Nanobody design against an actinomycete CBS domain protein

The target was a CBS domain-containing protein from Actinomycetota, possibly one domain of a longer chain. Its site combined helices, strands and loops, with exposed aromatic and acidic side chains. The binder was a 121-residue nanobody. All structures and binding changes described here were computed from modelled interfaces, not measured.

Target sequence: MFVQDIMVSDLVTIGPSASIADAAAVMLQKGTTSLFVTHSDKLLGIITDSDILYSVVAQGFAPTEHQIWEFMDFNPPIANPGMDILALISLMDRYRLTKLPVIEEGKLIGTVTLADIAAKLDLM

Starting nanobody: QVQLVESGGGLVQAGGSLRLSCAASGFISGINTMHWYRQAPGKEREWVAAIAVPNGFTHYADSVKGRFTISRDNAKNTVYLQMNSLKPEDTAVYYCNVRVRIRPGISLFYWGQGTQVTVSS

Computed backbone of the complex, before any changes:
């Protein structure tokens, strides 16, 4: 079983120049704890609720006065369509992430989540 | 555990150019972004430019767009700020800053001691 068998094309993204407050609002609206930060369909990085909590709020920065690129991870882990599911699970565990971007030839083409893996395994 | 040494500051006439350098040493493999900040006398420290590691994404403050260029060498442990068309308002102490991501949501910030840039009219 490979990433391409379980990935979805429904992307929750945000631009790097949006505010941290906007990132939190999108996370709330979409029920997610991480956002893919994109520019021109290229993945620039990832921002998480932990980034907002520990690097912004805990440090006393005002979320309305700061932009996502200031705090995002520019080197997030990525998946590719041909990646084996066991390798994917190991990557998620190492980075403490339950959602990864799927990249093919430099383009963000999908999302893969731990919930999607569990749903597929339950059908088996 | 990251040590930063800035250099290249000095006195220059308006319209001139300077190139600042920031050499990073120590635990450099975790560096996520490298930044330049500046602080003029009596003013708060302001952000100037950033370059991401490894994808090379750059971003600039509006006041310096088109005049300043941030870059990083192939060794990945030195960042440069090329400052062209300098104005007296660019007079400040320029600080190098790096952000080291040690795990999701946790970053450490390191500052250099700064280098003085003075632009005379």
């Amino acid at each position: 079983m490979f990433v391409q068998d379980i990935m979805v094309s429904d992307l929750v993204t945000i631009g790097p120049s949006a505010s941290i407050a906007d990132a939190a609002a999108v996370m709330l609206q979409k029920g997610t704890t991480s956002l893919f930060v994109t520019h021109s369909d290229k993945l620039l990085g990832i921002i998480t609720d932990s980034d907002i909590l520990y690097s912004v709020v805990a440090q006393g920065f005002a979320p309305t006065e700061h932009q996502i690129w200031e705090f995002m991870d520019f080197n997030p882990p990525i998946a590719n369509p041909g990646m084996d599911i066991l390798a994917l699970i190991s990557l998620m565990d190492r980075y403490r992430l339950t959602k990864l971007p799927v990249i093919e030839e430099g383009k963000l083409i999908g999302t893969v989540t731990l919930a999607d893996i569990a749903a597929k395994l339950d059908l088996m | 555990q990251v040590q930063l040494v800035e250099s290249g500051g000095g006195l220059v006439q308006a319209g001139g150019s300077l190139r600042l350098s920031c050499a990073a040493s120590g635990f450099i493999s975790g560096i996520n972004t490298m930044h330049w900040y500046r602080q003029a006398p009596g003013k708060e420290r302001e952000w100037v430019a950033a370059i991401a590691v490894p994808n090379g994404f750059t971003h600039y403050a509006d006041s310096v767009k088109g005049r300043f260029t941030i870059s990083r060498d192939n060794a990945k442990n030195t960042v440069y700020l090329q400052m062209n068309s300098l104005k007296p308002e660019d007079t400040a102490v320029y600080y190098c800053n790096v952000r080291v991501r040690i795990r999701p949501g946790i970053s450490l910030f390191y500052w250099g001691q700064g280098t003085q840039v003075t632009v005379s009219s």

Numbering runs sequentially along each chain, without an antibody scheme. Initially, the nanobody's CDR1 and CDR2 loops lay around target Trp69 and Phe74, while CDR3 reached target Asp51 and Asp73. Every change was made in the nanobody, and each variant was built on and compared with the running best.

1. p.Asn32Ile + p.Ala52Ser + p.Ser107Lys weakened predicted binding. Asn32 had hydrogen-bonded to the backbone of target Met72 and Phe74, which an isoleucine side chain cannot do. Ala52 had rested against target Phe74, and Ser107 had grazed target Ser55. The variant had no reliable placement, leaving the cause uncertain.

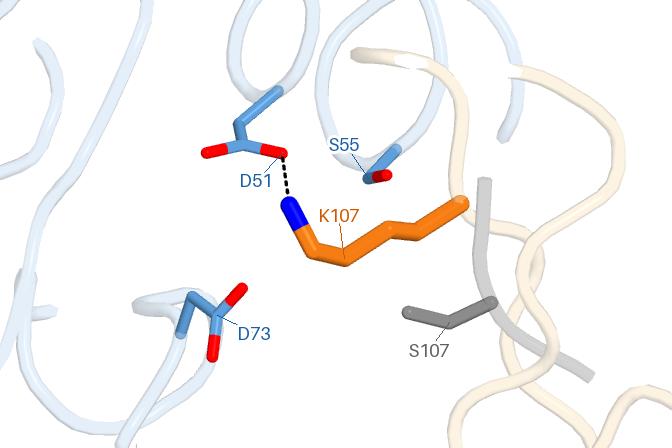
The p.Ser107Lys change near target Asp51, Ser55 and Asp73, with the old side chain gray, the new one orange and target residues blue. Here and below, any dashes link polar atoms that lie close in one sampled model; only those that persist from model to model count as bonds in the text.

2. p.Phe57Pro + p.Ser107Thr was predicted to be harmful. In CDR2, Phe57 had covered target Leu44 and Phe74. Proline offers less hydrophobic surface and constrains the backbone, a plausible cost, although no trustworthy pose was available to check this.

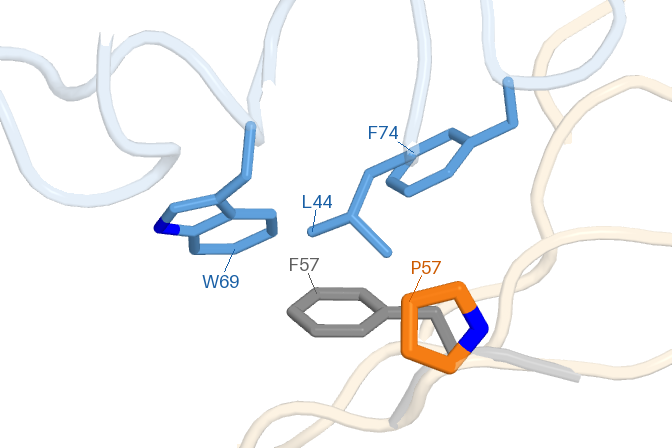
The p.Phe57Pro change overlaid on the earlier pose, with target Leu44, Trp69 and Phe74.

3. With p.Pro54Thr + p.Phe57Ile + p.Gly105Ser, predicted binding was probably weaker. Pro54 had touched target Asn75, and the Gly105 backbone had hydrogen-bonded to target Asp51 and Ser55. The aromatic ring at 57 was also removed, but the uncertain docking did not reveal which change mattered.

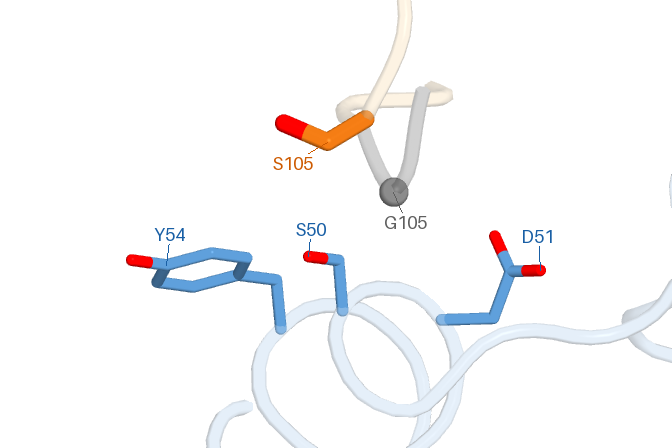
The p.Gly105Ser change overlaid on the earlier pose, with target Ser50, Asp51 and Tyr54.

4. p.Thr33His + p.Phe57Pro + p.Ser107Pro made predicted binding much weaker. Thr33 in CDR1 and Phe57 had both bordered target Phe74. A bulkier residue at 33 and new prolines may have distorted the fit, though the complex could not be modelled reliably.

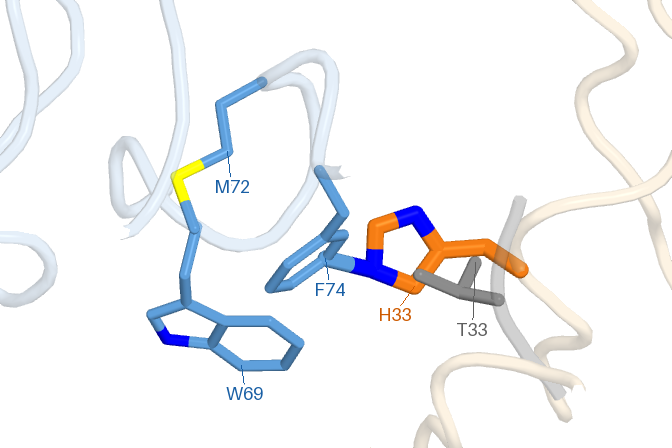
The p.Thr33His change beside target Trp69, Met72 and Phe74.

5. p.Ala52Phe + p.His59Tyr was predicted to be very harmful. Ala52 had sat against target Phe74, while His59 had lain against target Trp69 and hydrogen-bonded to it. Larger rings might have crowded these aromatics, but no dependable pose emerged.

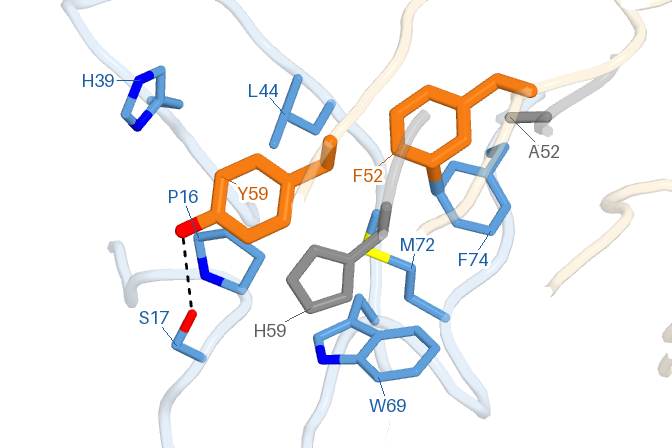
The p.Ala52Phe and p.His59Tyr changes, with target residues including Trp69 and Phe74.

6. p.Gly105Asp left predicted binding about the same. Backbone hydrogen bonds to target Asp51 and Ser55 gave way to a salt bridge with target Arg96. The nanobody shifted, and its Asn32 traded its bonds to the target backbone for one to target Asp73. Gains and losses apparently balanced, and the change was not kept.

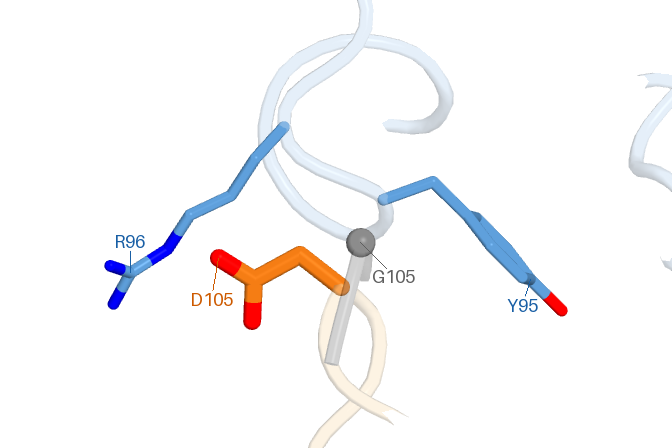
The p.Gly105Asp change near target Tyr95 and Arg96, with the old binder overlaid on the new pose.

7. Predicted binding was far weaker with p.Thr33Lys. Threonine had fitted against target Phe74, whereas the lysine variant could not be placed with confidence. As the only change, it suggested that this spot could not accommodate a long, charged side chain.

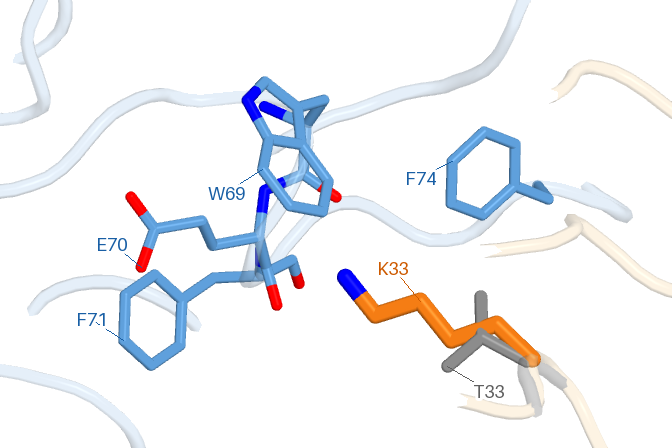
The p.Thr33Lys change overlaid on the earlier pose, with target Trp69, Glu70, Phe71 and Phe74.

8. p.Thr33Ser was predicted to be harmless, with no real benefit. Serine preserved the contact with target Phe74, so small size seemed to matter more than threonine's methyl group. The running best retained Thr33.

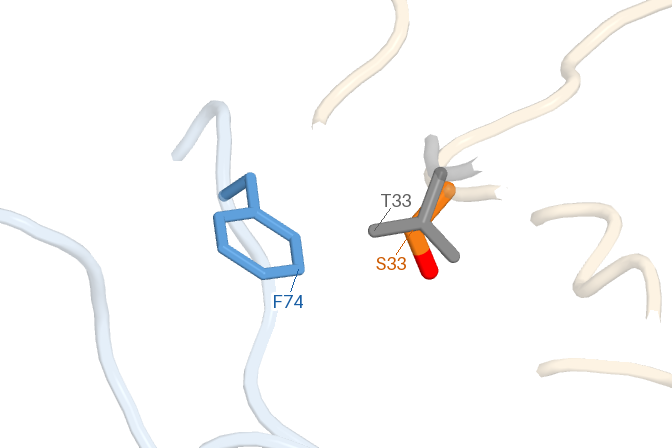
The p.Thr33Ser change beside target Phe74.

9. For p.Thr33Phe + p.Phe57Met + p.Arg101Asn, predicted binding was much weaker. In CDR3, Arg101 had formed salt bridges with target Asp51 and Asp73, which neutral asparagine cannot supply. Both other changes altered neighbors of target Phe74. Any of them could have contributed, and the pose was unresolved.

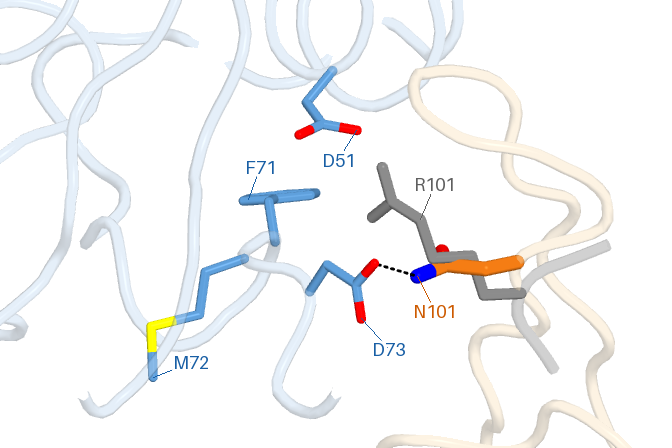
The p.Arg101Asn change near target Asp51, Phe71, Met72 and Asp73.

10. p.Ala52Val + p.Pro54Leu gave weaker predicted binding. The original residues had met target Phe74 and Asn75, respectively. Added bulk or the loss of proline's rigidity may have disturbed CDR2, but the model offered no firm placement.

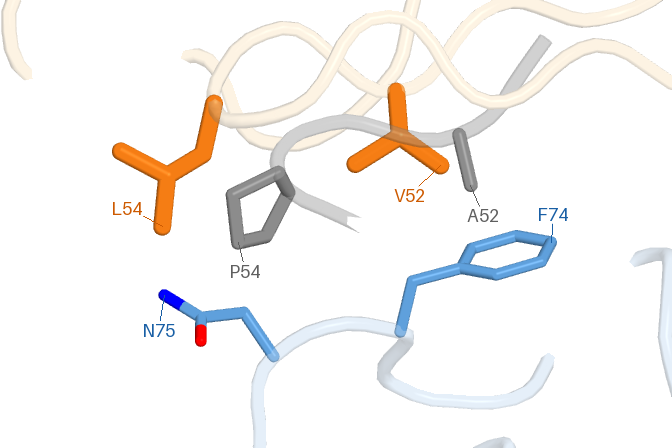
The p.Ala52Val and p.Pro54Leu changes beside target Phe74 and Asn75.

11. p.Phe109Met made predicted binding much stronger. Neither side chain at this CDR3 position touched the target consistently, so the contacts did not explain the gain. An effect on loop shape was one possibility. This variant became the running best.

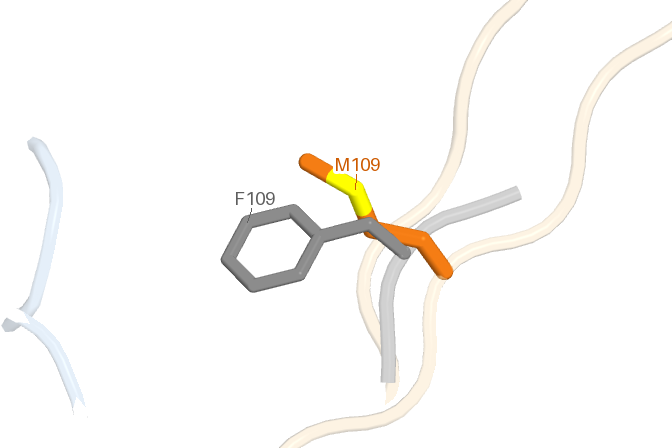
The p.Phe109Met change, with no target residue near enough to draw.

12. p.Asn32Asp + p.Ala50Pro + p.Asn55Ser was predicted to be strongly harmful. Asp32 lost asparagine's hydrogen bonds to the backbone of target Met72 and Phe74 and put a negative charge near target Asp73. Ser55 in the nanobody lost the bond to the backbone of target Leu44, while Pro50 still touched target Trp69. Lost bonds and charge repulsion were the likely costs.

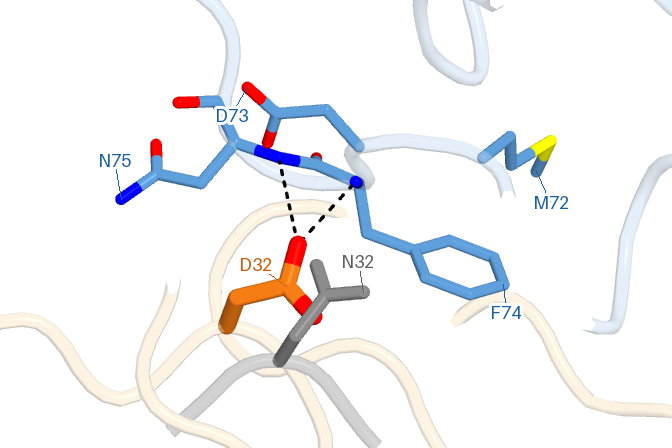
The p.Asn32Asp change near target Met72, Asp73, Phe74 and Asn75.

13. Predicted binding was stronger with p.Thr58Phe + p.His59Gln + p.Gly105Trp. Trp105 laid its ring against target Ser50 and Tyr54 and kept a backbone hydrogen bond to target Ser55, though not to Asp51. Gln59 stayed against target Trp69, and position 58 had no persistent contact before or after. The added aromatic surface may have helped, but its effect was not isolated. All three changes were carried forward.

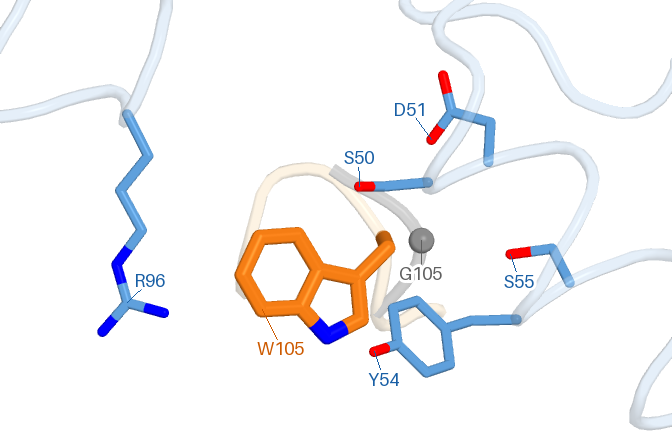
The p.Gly105Trp change among target Ser50, Asp51, Tyr54, Ser55 and Arg96.

14. p.Arg99Phe greatly weakened predicted binding. Arg99 had only brushed target Glu70, whereas Phe99 pressed against target Ser55 and Phe71. The nanobody moved, losing the contacts of its Thr33 with target Phe74, Pro54 with target Asn75, and Asn55 with target Leu44. The local gain seemed to come at the expense of CDR1 and CDR2.

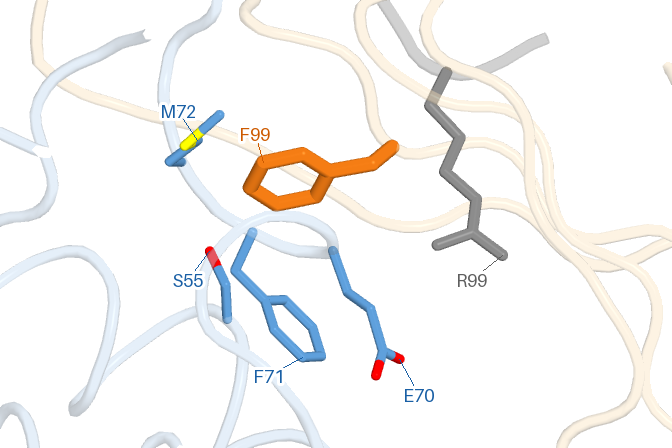
The p.Arg99Phe change near target Ser55, Glu70, Phe71 and Met72.

15. p.Ala52Leu + p.Gln59Ile was predicted to be highly harmful. Leu52 still met target Phe74, but Ile59 left target Trp69 and only skimmed target Pro16 and Ser17. The nanobody's Asn32 also lost its bonds to the target backbone, perhaps because the larger leucine held the surfaces apart.

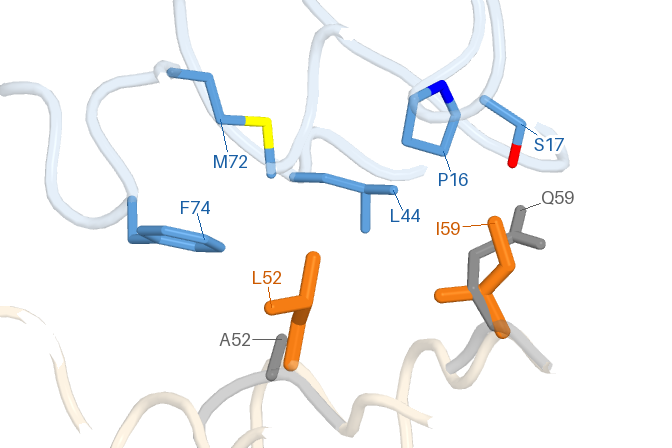
The p.Ala52Leu and p.Gln59Ile changes near target Pro16, Ser17 and Phe74, with the old binder overlaid on the new pose.

16. p.Ile102Val made little difference to predicted binding. Neither residue engaged the target steadily, consistent with a small trim being tolerated at this CDR3 position. Ile102 was retained.

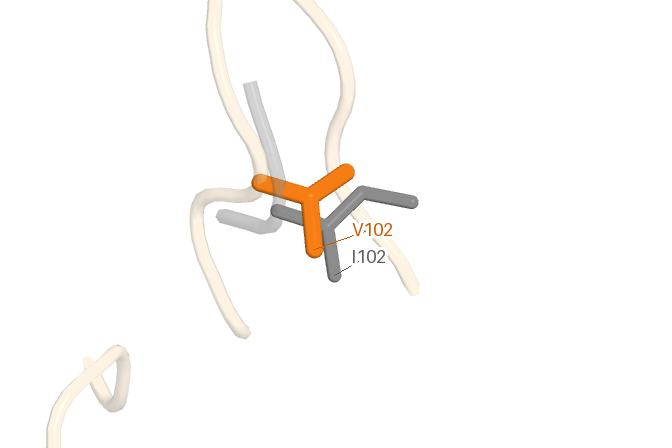
The p.Ile102Val change, with no target residue within drawing range.

17. p.Ile28Thr + p.Ser107Arg was predicted to be helpful. Position 28 remained without a regular target contact. Ser107 had also lacked one, but Arg107 formed a salt bridge with target Asp51, lay along target Ser55 and Phe71, and hydrogen-bonded to Ser55 and the Phe71 backbone. Arginine's reach and multiple donors plausibly suited this acidic patch, although the changes were not tested separately. Both were kept.

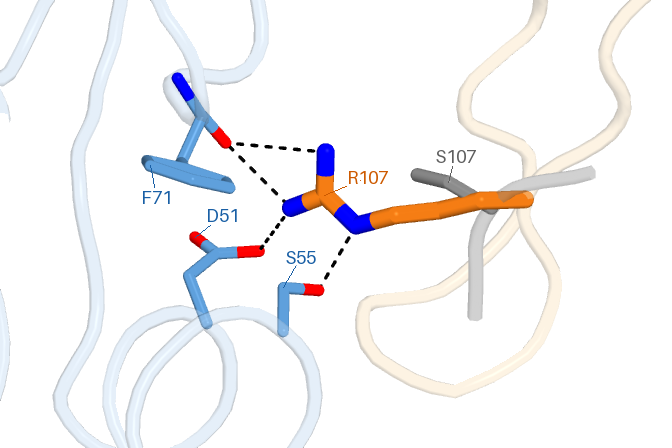
The p.Ser107Arg change beside target Asp51, Ser55 and Phe71.

Variant 17 was the best overall, with a confidently modelled interface and much stronger predicted binding than the start. It carried p.Ile28Thr + p.Thr58Phe + p.His59Gln + p.Gly105Trp + p.Ser107Arg + p.Phe109Met.

Final nanobody: QVQLVESGGGLVQAGGSLRLSCAASGFTSGINTMHWYRQAPGKEREWVAAIAVPNGFFQYADSVKGRFTISRDNAKNTVYLQMNSLKPEDTAVYYCNVRVRIRPWIRLMYWGQGTQVTVSS

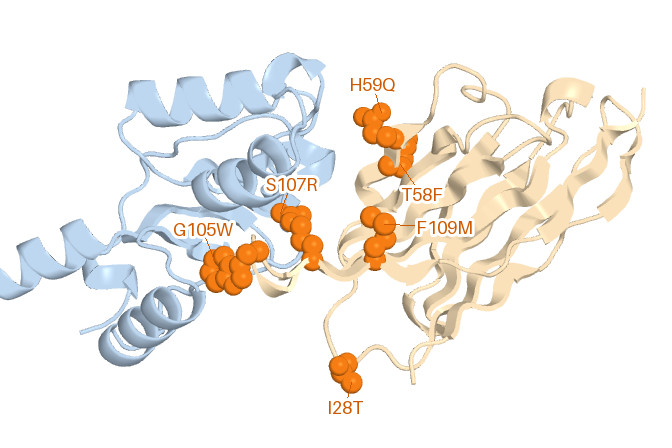
The final complex, with the target pale blue, the nanobody pale orange and side chains differing from the start as orange spheres.

The predictions favored a close fit around target Trp69 and Phe74: threonine or serine at nanobody position 33, alanine at 52 and an aromatic Phe57, with Trp47, Ala50 and Gln59 against Trp69. Asparagines at nanobody positions 32 and 55 supplied hydrogen bonds to the target backbone. In CDR3, the favored design placed Arg101 at target Asp51 and Asp73, Arg107 at target Asp51, and the broad ring of Trp105 against target Tyr54 and Arg96. Methionine was preferred to phenylalanine at nanobody position 109, for reasons the contacts left open.

The predictions argued most directly against lysine at nanobody position 33 and phenylalanine at 99. On the less certain evidence of combined changes, they also disfavored bulk at 33 or 52, replacing Phe57 or Arg101, and an acidic residue at 32 beside target Asp73.